Substitutions in an antibody Fv against a hemerythrin domain protein

The starting design is an antibody Fv resting on the helices of a hemerythrin HHE cation binding domain protein from Chrysiogenaceae.

Starting design: VH: DVQLQESGPSLVKPSQTLSLTCSVTGDSDRVNFLSWIRKFPGNRLEYMGFVFLEEFTWYNPSLKSRISITRDTSKNQYYLDLNSVTTEDTATYYCANLFRGYWGQGTLVTVSA VL: DIVLTQSPATLSVTPGNSVSLSCRASQSAYRYSHWYQQKSHESPRLLIKYASTLISGIPSRFSGSGSGTDFTLSINSVETEDFGMYFCQQSVGGPTTFGGGTKLEIK

Target: MALIQELIHDHKELFCLLDEVRQLGVGNETGRQKLMGAKKALLAHLEKEDRHLYPKLEQASRQDPRLGKIYSSFASEMDEISRFAVAFFEHPWEEKNRLDFARDFGKLYATLRQRISREESILYREFEKLST

Co-folded model of the target and the binder:
Amino acid sequence: MALIQELIHDHKELFCLLDEVRQLGVGNETGRQKLMGAKKALLAHLEKEDRHLYPKLEQASRQDPRLGKIYSSFASEMDEISRFAVAFFEHPWEEKNRLDFARDFGKLYATLRQRISREESILYREFEKLST
Amino acid sequence: DVQLQESGPSLVKPSQTLSLTCSVTGDSDRVNFLSWIRKFPGNRLEYMGFVFLEEFTWYNPSLKSRISITRDTSKNQYYLDLNSVTTEDTATYYCANLFRGYWGQGTLVTVSA
Amino acid sequence: DIVLTQSPATLSVTPGNSVSLSCRASQSAYRYSHWYQQKSHESPRLLIKYASTLISGIPSRFSGSGSGTDFTLSINSVETEDFGMYFCQQSVGGPTTFGGGTKLEIK
Repeated sequence: MALIQELIHDHKELFCLLDEVRQLGVGNETGRQKLMGAKKALLAHLEKEDRHLYPKLEQASRQDPRLGKIYSSFASEMDEISRFAVAFFEHPWEEKNRLDFARDFGKLYATLRQRISREESILYREFEKLST
Repeated sequence: DVQLQESGPSLVKPSQTLSLTCSVTGDSDRVNFLSWIRKFPGNRLEYMGFVFLEEFTWYNPSLKSRISITRDTSKNQYYLDLNSVTTEDTATYYCANLFRGYWGQGTLVTVSA
Repeated sequence: DIVLTQSPATLSVTPGNSVSLSCRASQSAYRYSHWYQQKSHESPRLLIKYASTLISGIPSRFSGSGSGTDFTLSINSVETEDFGMYFCQQSVGGPTTFGGGTKLEIK
């Protein structure tokens, strides 16, 4: 209960930070600081899932092949998306490359939005079923 | 399952471009993230770069000016180009989807005059 | 870059005994540390991801622990097939990096 609500709240906070970065741009220190804040927020959120969500799903998946396929797909996708996100956040963005920033930010934003929608509609619902 | 296999020359001369191909077979729809890694003599591993969803590439800063990673989805192939090689680029080269645990067999490339 | 230091460089063990391999990171990697095995003439094989999550198909004698900067791979009752190189990897830094490896060999 509290875990899933907390995770959904984390998603909203992450997108608030990302929206602020989009508005501020990366041609100034405030925007770049917000971008590093988004990195920290994402990694903290993922650690929470790794500590409290995925171990329970992994354990249950040993006796449920359907859940195993879901768990494996989401876990691998999380790895790929987090690697993409870290690479994006660590890039030395400046005013001179703001067109590249806008393009790659758009890809990241869309990727995260799609992933989060699937987490909330599929993965988190499967987790809640385990609490019966 | 997914299988990855590297192919390309085993010997390249200094100053040339090293070009390798990674072929993906099996359940290839599961390969959205492809990395290149190399292992030097002495067992040191270096992560070279990746391509994600055909659209985003990242290169290790140590290689950024010399490396290119590309994909041909019609052939299920990924390509590594490393320009201006020296003997220090002698290594076994792997393509991998690290997070799903799929690695190619590796191909040894020797850079020698 | 985050530097991963593995110790010991070589670990000699009699089959049946248990061992622990260490990986230390120069900065926090949180739980984003992974362990690979590489036997002679083979490609690396993922054993553990996220410090402690055992990969499907890997024997239960393998386990991982740690977070932050200190990570451990444990092998209970080493079998002859376990000898080879072991590498840790972190995936939180700009470049992902690997440790220098630990060679597990027969005593």

Binder residues are labelled heavy or light and numbered sequentially along each chain, not by an antibody scheme. Heavy F33, F50, F52, F56 and W58 cover the target around E80, R83, F84 and A87, while heavy R100 forms a salt bridge with target E80. The light chain meets target L43 and an acidic patch of E47, D50 and D79. All structures here are predicted, and every effect on binding is judged computationally from them, not measured.

1. Light Y30D with light S91R is predicted to diminish binding. Light Y30 originally lies against target L43 and E47, and light S91 grazes target R83. The variant cannot be placed reliably, but each new charge would sit near a like one, suggesting repulsion.

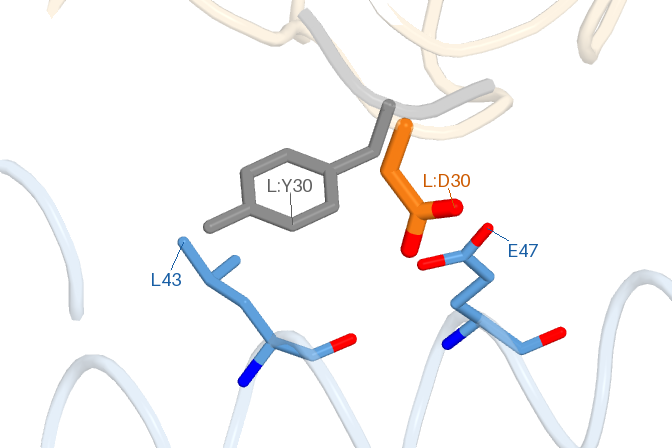
Light Y30D overlaid on the earlier pose near target L43 and E47, with the old side chain gray, the new one orange and the target blue. Throughout, dashed lines are the polar contacts of just the one model drawn; the text goes by what most predictions agree on, which may be fewer bonds.

2. With light Y32G and light G94T, predicted binding is much weaker. Light Y32 starts out contacting target L46 and hydrogen bonding to the backbone of L43 and E47, while the light G94 backbone bonds to target R83. The new pose is uncertain, though glycine has no side chain to replace the tyrosine's.

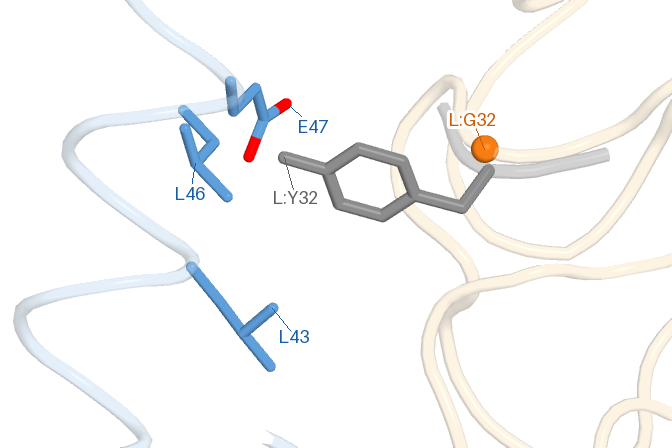
Light Y32G overlaid on the earlier pose, with target L43, L46 and E47.

3. Heavy F56M plus light V92D scores far below the start. The original residues touch target F84, A87 and D104, and target L43, respectively. No dependable pose emerges; losing a ring and putting a charge beside leucine are both plausible costs.

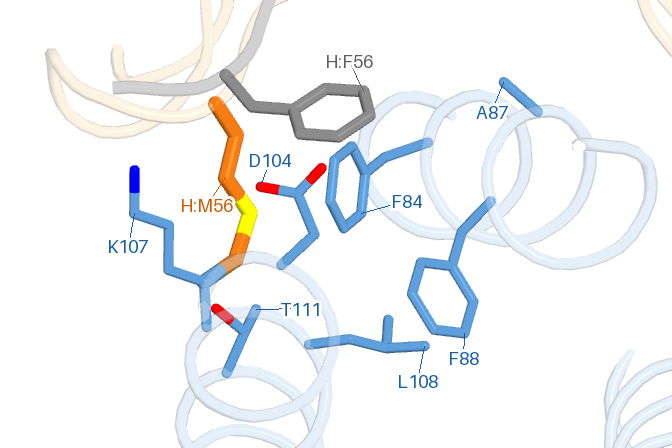
Heavy F56M among target F84, A87, F88 and D104.

4. Heavy F50Y and heavy R100L are predicted to be strongly deleterious together. Heavy F50 normally rests on target R83 and A87, and heavy R100 on target S76. The variant's placement is unresolved, but leucine cannot keep arginine's salt bridge to target E80.

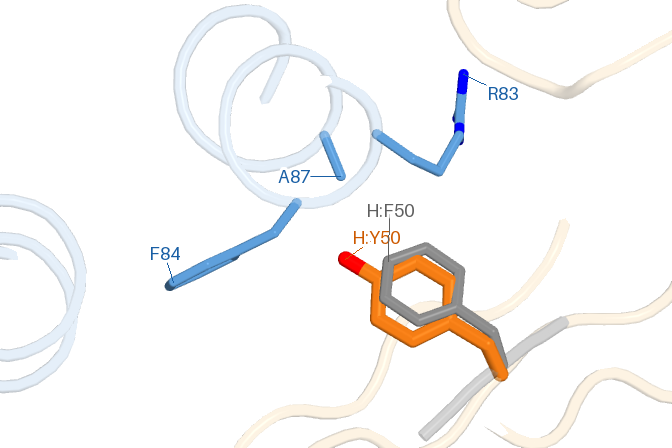
Heavy F50Y overlaid on the earlier pose, with target R83, F84 and A87.

5. With heavy E55D and heavy F56Y, the modelled interface improves, and both are carried forward. Heavy D55 forms a salt bridge with target K107 in place of a backbone hydrogen bond, and heavy Y56 keeps a ring against target F84 and D104. Elsewhere, light S91 gains a backbone bond to target R83, and light R31 loses its bridge to target D50. The shorter acid may suit the lysine, though neither substitution is tested alone.

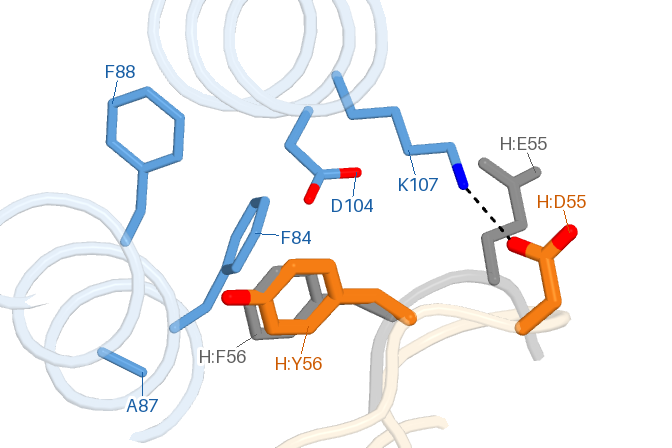
Heavy E55D and F56Y beside target F84, D104 and K107.

6. Heavy F52L with light G94Y scores far below the best design so far. Heavy F52 had contacted target F84 and T111, and the light G94 backbone had bonded to target R83 and E90. Without a trustworthy pose, crowding of that close-fitting loop by tyrosine is only a possibility.

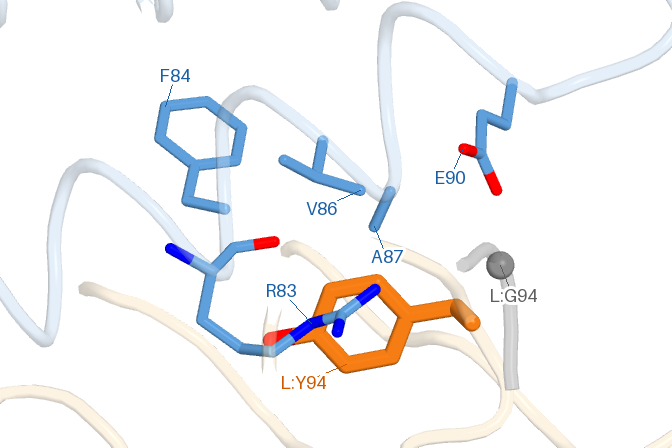
Light G94Y overlaid on the earlier pose, near target R83, V86 and E90.

7. Heavy F99S and light S91E are predicted to diminish binding sharply. They remove a ring lying across target D79, E80 and R83, and alter a residue whose backbone bonds to that arginine. The variant has no reliable pose; its added acid may be unwelcome near target D79.

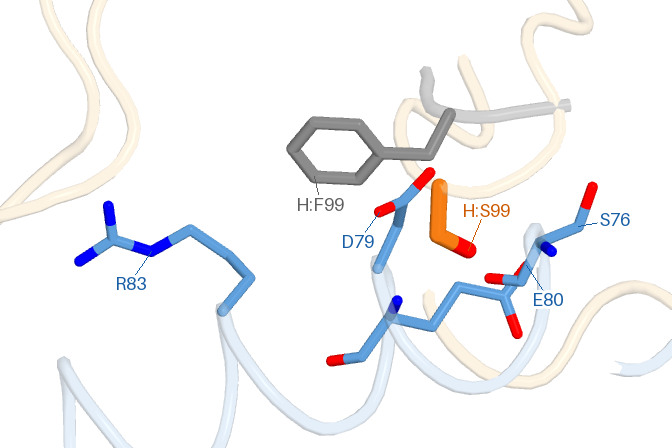
Heavy F99S overlaid on the earlier pose, with target D79, E80 and R83.

8. Heavy E54N with light Y32R is predicted to boost binding, and both are kept. Light Y32 had come to make only glancing contact, whereas arginine bridges target D50 and D79. Heavy N54 reaches target F84 and K107, where glutamate had no stable partner. Matching the acidic patch probably helps offset the lost salt bridges of heavy D55 and light K49, but either substitution could contribute.

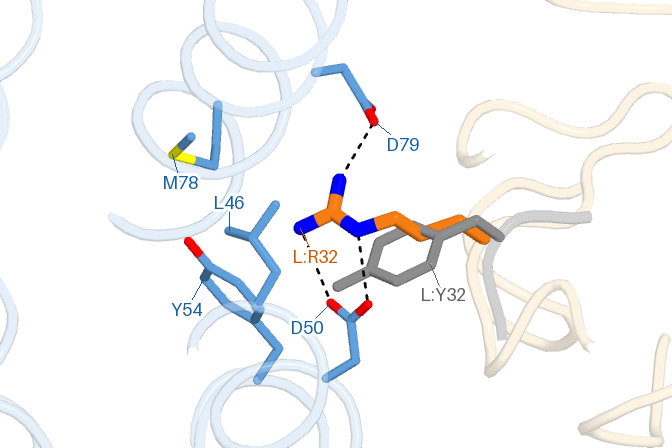
Light Y32R near target D50 and D79, with the old binder overlaid on the new pose.

9. After heavy F99V and light K49V, predicted binding is weaker. Heavy V99 still touches target D79, E80 and R83 but lacks the backbone hydrogen bond to target S76. In the framework, light V49 gives up faint contacts with target S72 and S76. A looser hold around target S76 may explain the decline.

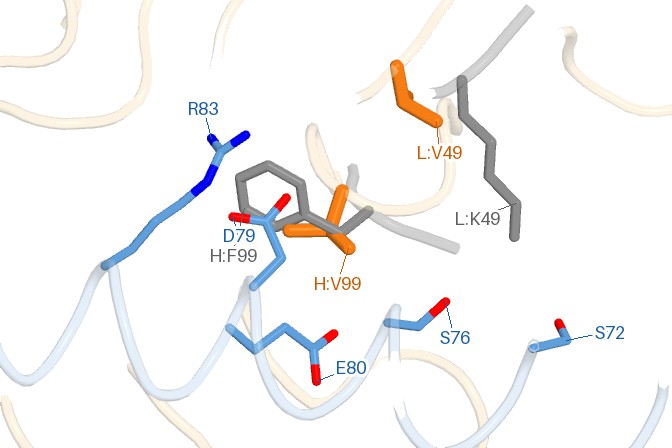
Heavy F99V and light K49V with target S72, S76, D79, E80 and R83.

10. Heavy N97W plus light S91A is predicted to be neutral and is not adopted. The tryptophan gains a hydrogen bond to target E80, while the alanine loses one to target D79 but keeps the backbone bond to R83. Gain and loss may cancel.

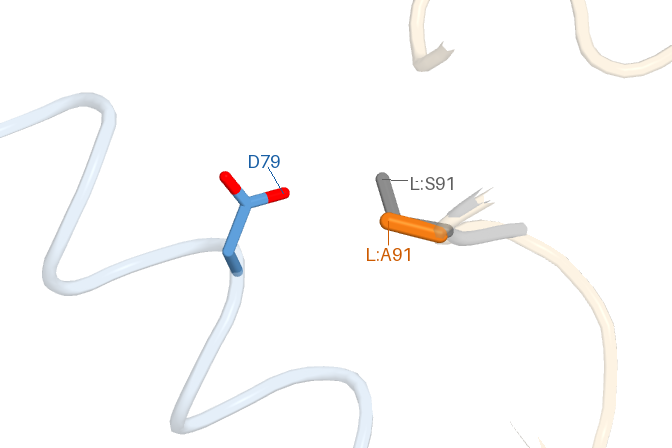
Light S91A beside target D79.

11. With heavy F52W and light Y50S, the modelled interface deteriorates. The tryptophan stays on target F84, exchanging T111 for I81. The serine touches target D50 but loses tyrosine's hydrogen bonds to target D79 and the A75 backbone, presumably because it is too short. Heavy N54 also lets go of target K107.

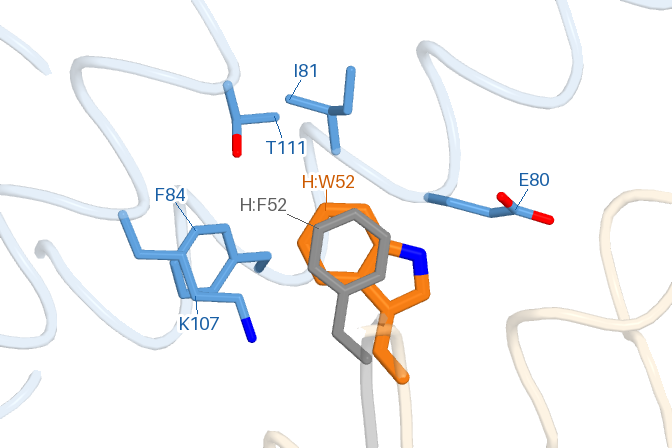
Heavy F52W among target I81, F84 and T111.

12. Heavy F33H and heavy R100P make predicted binding much weaker. Histidine stays against target E80 and hydrogen bonds to R83, but proline abandons both the target S76 contact and the E80 salt bridge. As in trial 4, losing the arginine is a likely cause, though not an isolated one.

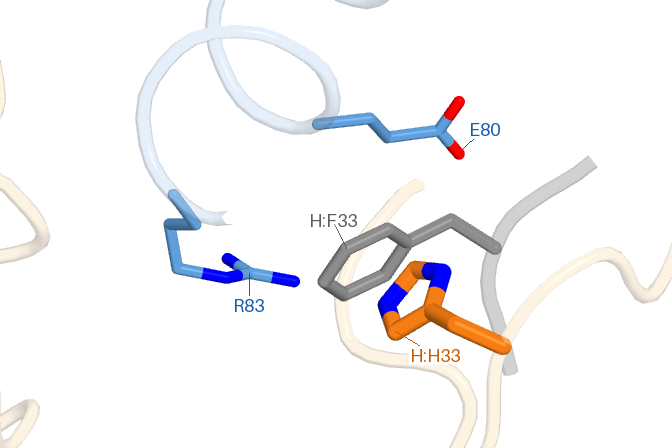
Heavy F33H with target E80 and R83.

13. Heavy F50D with heavy N54Y scores far below the best design so far. Aspartate trades packing against target R83, F84 and A87 for a salt bridge to R83, and tyrosine adds a hydrogen bond to target T111. These polar links may be poor compensation for lost aromatic cover, since burying a charge is costly.

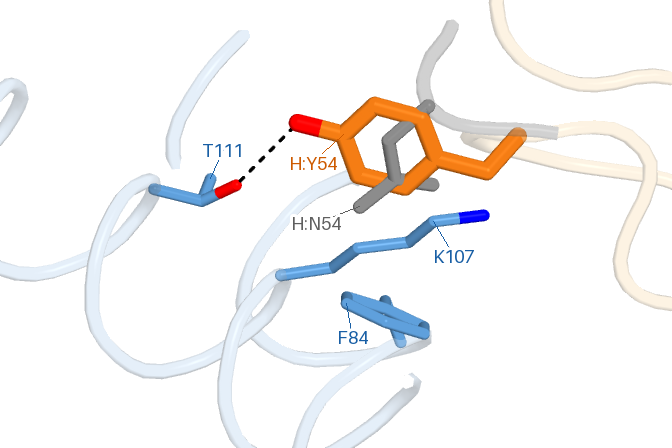
Heavy N54Y beside target F84, K107 and T111.

14. Heavy F99A with light T96F is predicted to be beneficial, and both are retained. Alanine stays against target D79 and E80 but releases R83, which light F96 now lies against where threonine only brushed it. One chain's ring seems to take over from the other's, so the substitutions may depend on each other. Heavy D55 also regains its bridge to target K107 as heavy N54 loses that lysine.

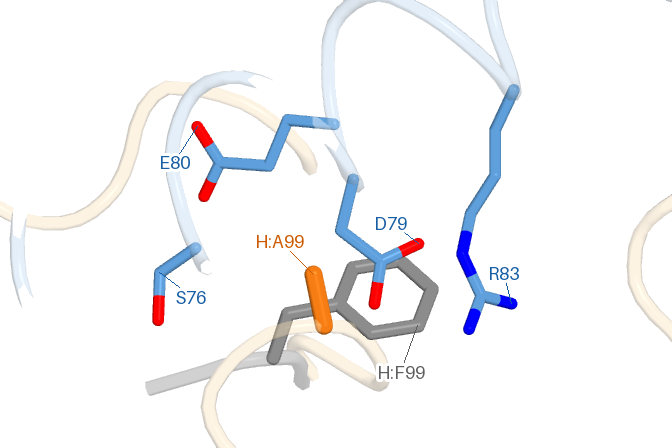
Heavy F99A with target S76, D79, E80 and R83.

15. With heavy A99N and light F96V, the modelled interface deteriorates greatly. Asparagine adds a hydrogen bond to target R83, but valine hardly reaches that residue. Neither position now offers a ring, suggesting that a flat surface against the arginine is worth more than the new bond.

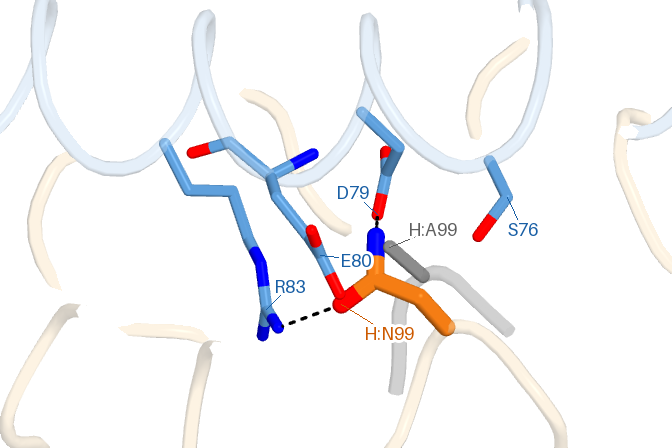
Heavy A99N with target S76, D79, E80 and R83.

16. Heavy F33L and light G93S leave predicted binding about unchanged, and neither is kept. Leucine holds target E80 and adds a backbone bond to it, but loses R83 and F84. Serine gains a hydrogen bond to target E90, so new polar contacts may balance the lost packing.

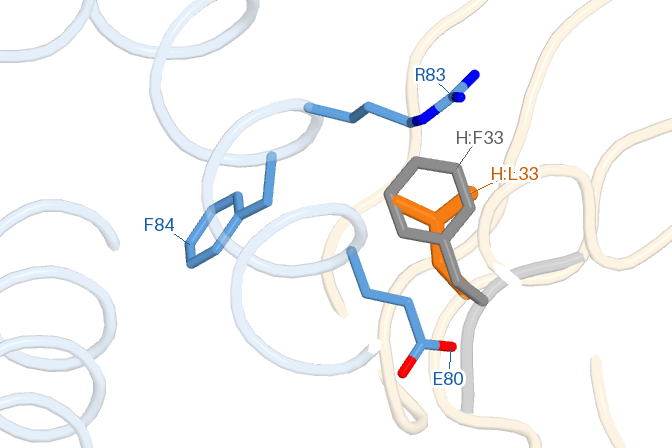
Heavy F33L near target E80, R83 and F84.

The overall best design comes from trial 14 and carries heavy E54N, E55D, F56Y and F99A with light Y32R and T96F. Its interface is confidently modelled, and its predicted binding is far stronger than the start's.

Final design: VH: DVQLQESGPSLVKPSQTLSLTCSVTGDSDRVNFLSWIRKFPGNRLEYMGFVFLNDYTWYNPSLKSRISITRDTSKNQYYLDLNSVTTEDTATYYCANLARGYWGQGTLVTVSA VL: DIVLTQSPATLSVTPGNSVSLSCRASQSAYRRSHWYQQKSHESPRLLIKYASTLISGIPSRFSGSGSGTDFTLSINSVETEDFGMYFCQQSVGGPFTFGGGTKLEIK

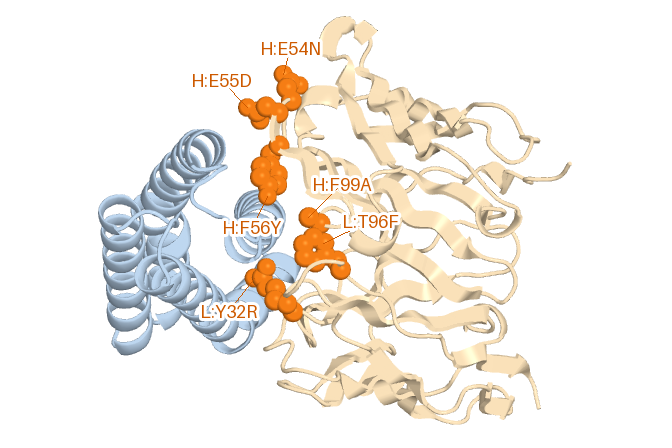
The final complex, with the target pale blue, the binder pale orange and side chains that differ from the start as orange spheres.

Against this target, the predictions favor aromatic side chains at heavy 50, 52 and 56 around target F84 and A87, and a ring against target R83, best supplied by light F96 alongside a small heavy A99. They favor meeting the target's charges with their opposites: light R32 for target D50 and D79, heavy R100 for target E80, and heavy D55 for target K107. Light Y30 and Y50 extend the packing, and light G94 offers its backbone to target E90.

The predictions disfavor acids at packing positions such as heavy 50 and light 30 or 92, larger residues at light 94, removal of heavy R100, and leaving both heavy 99 and light 96 without a ring. Because all substitutions come in pairs, each single-position preference remains an inference.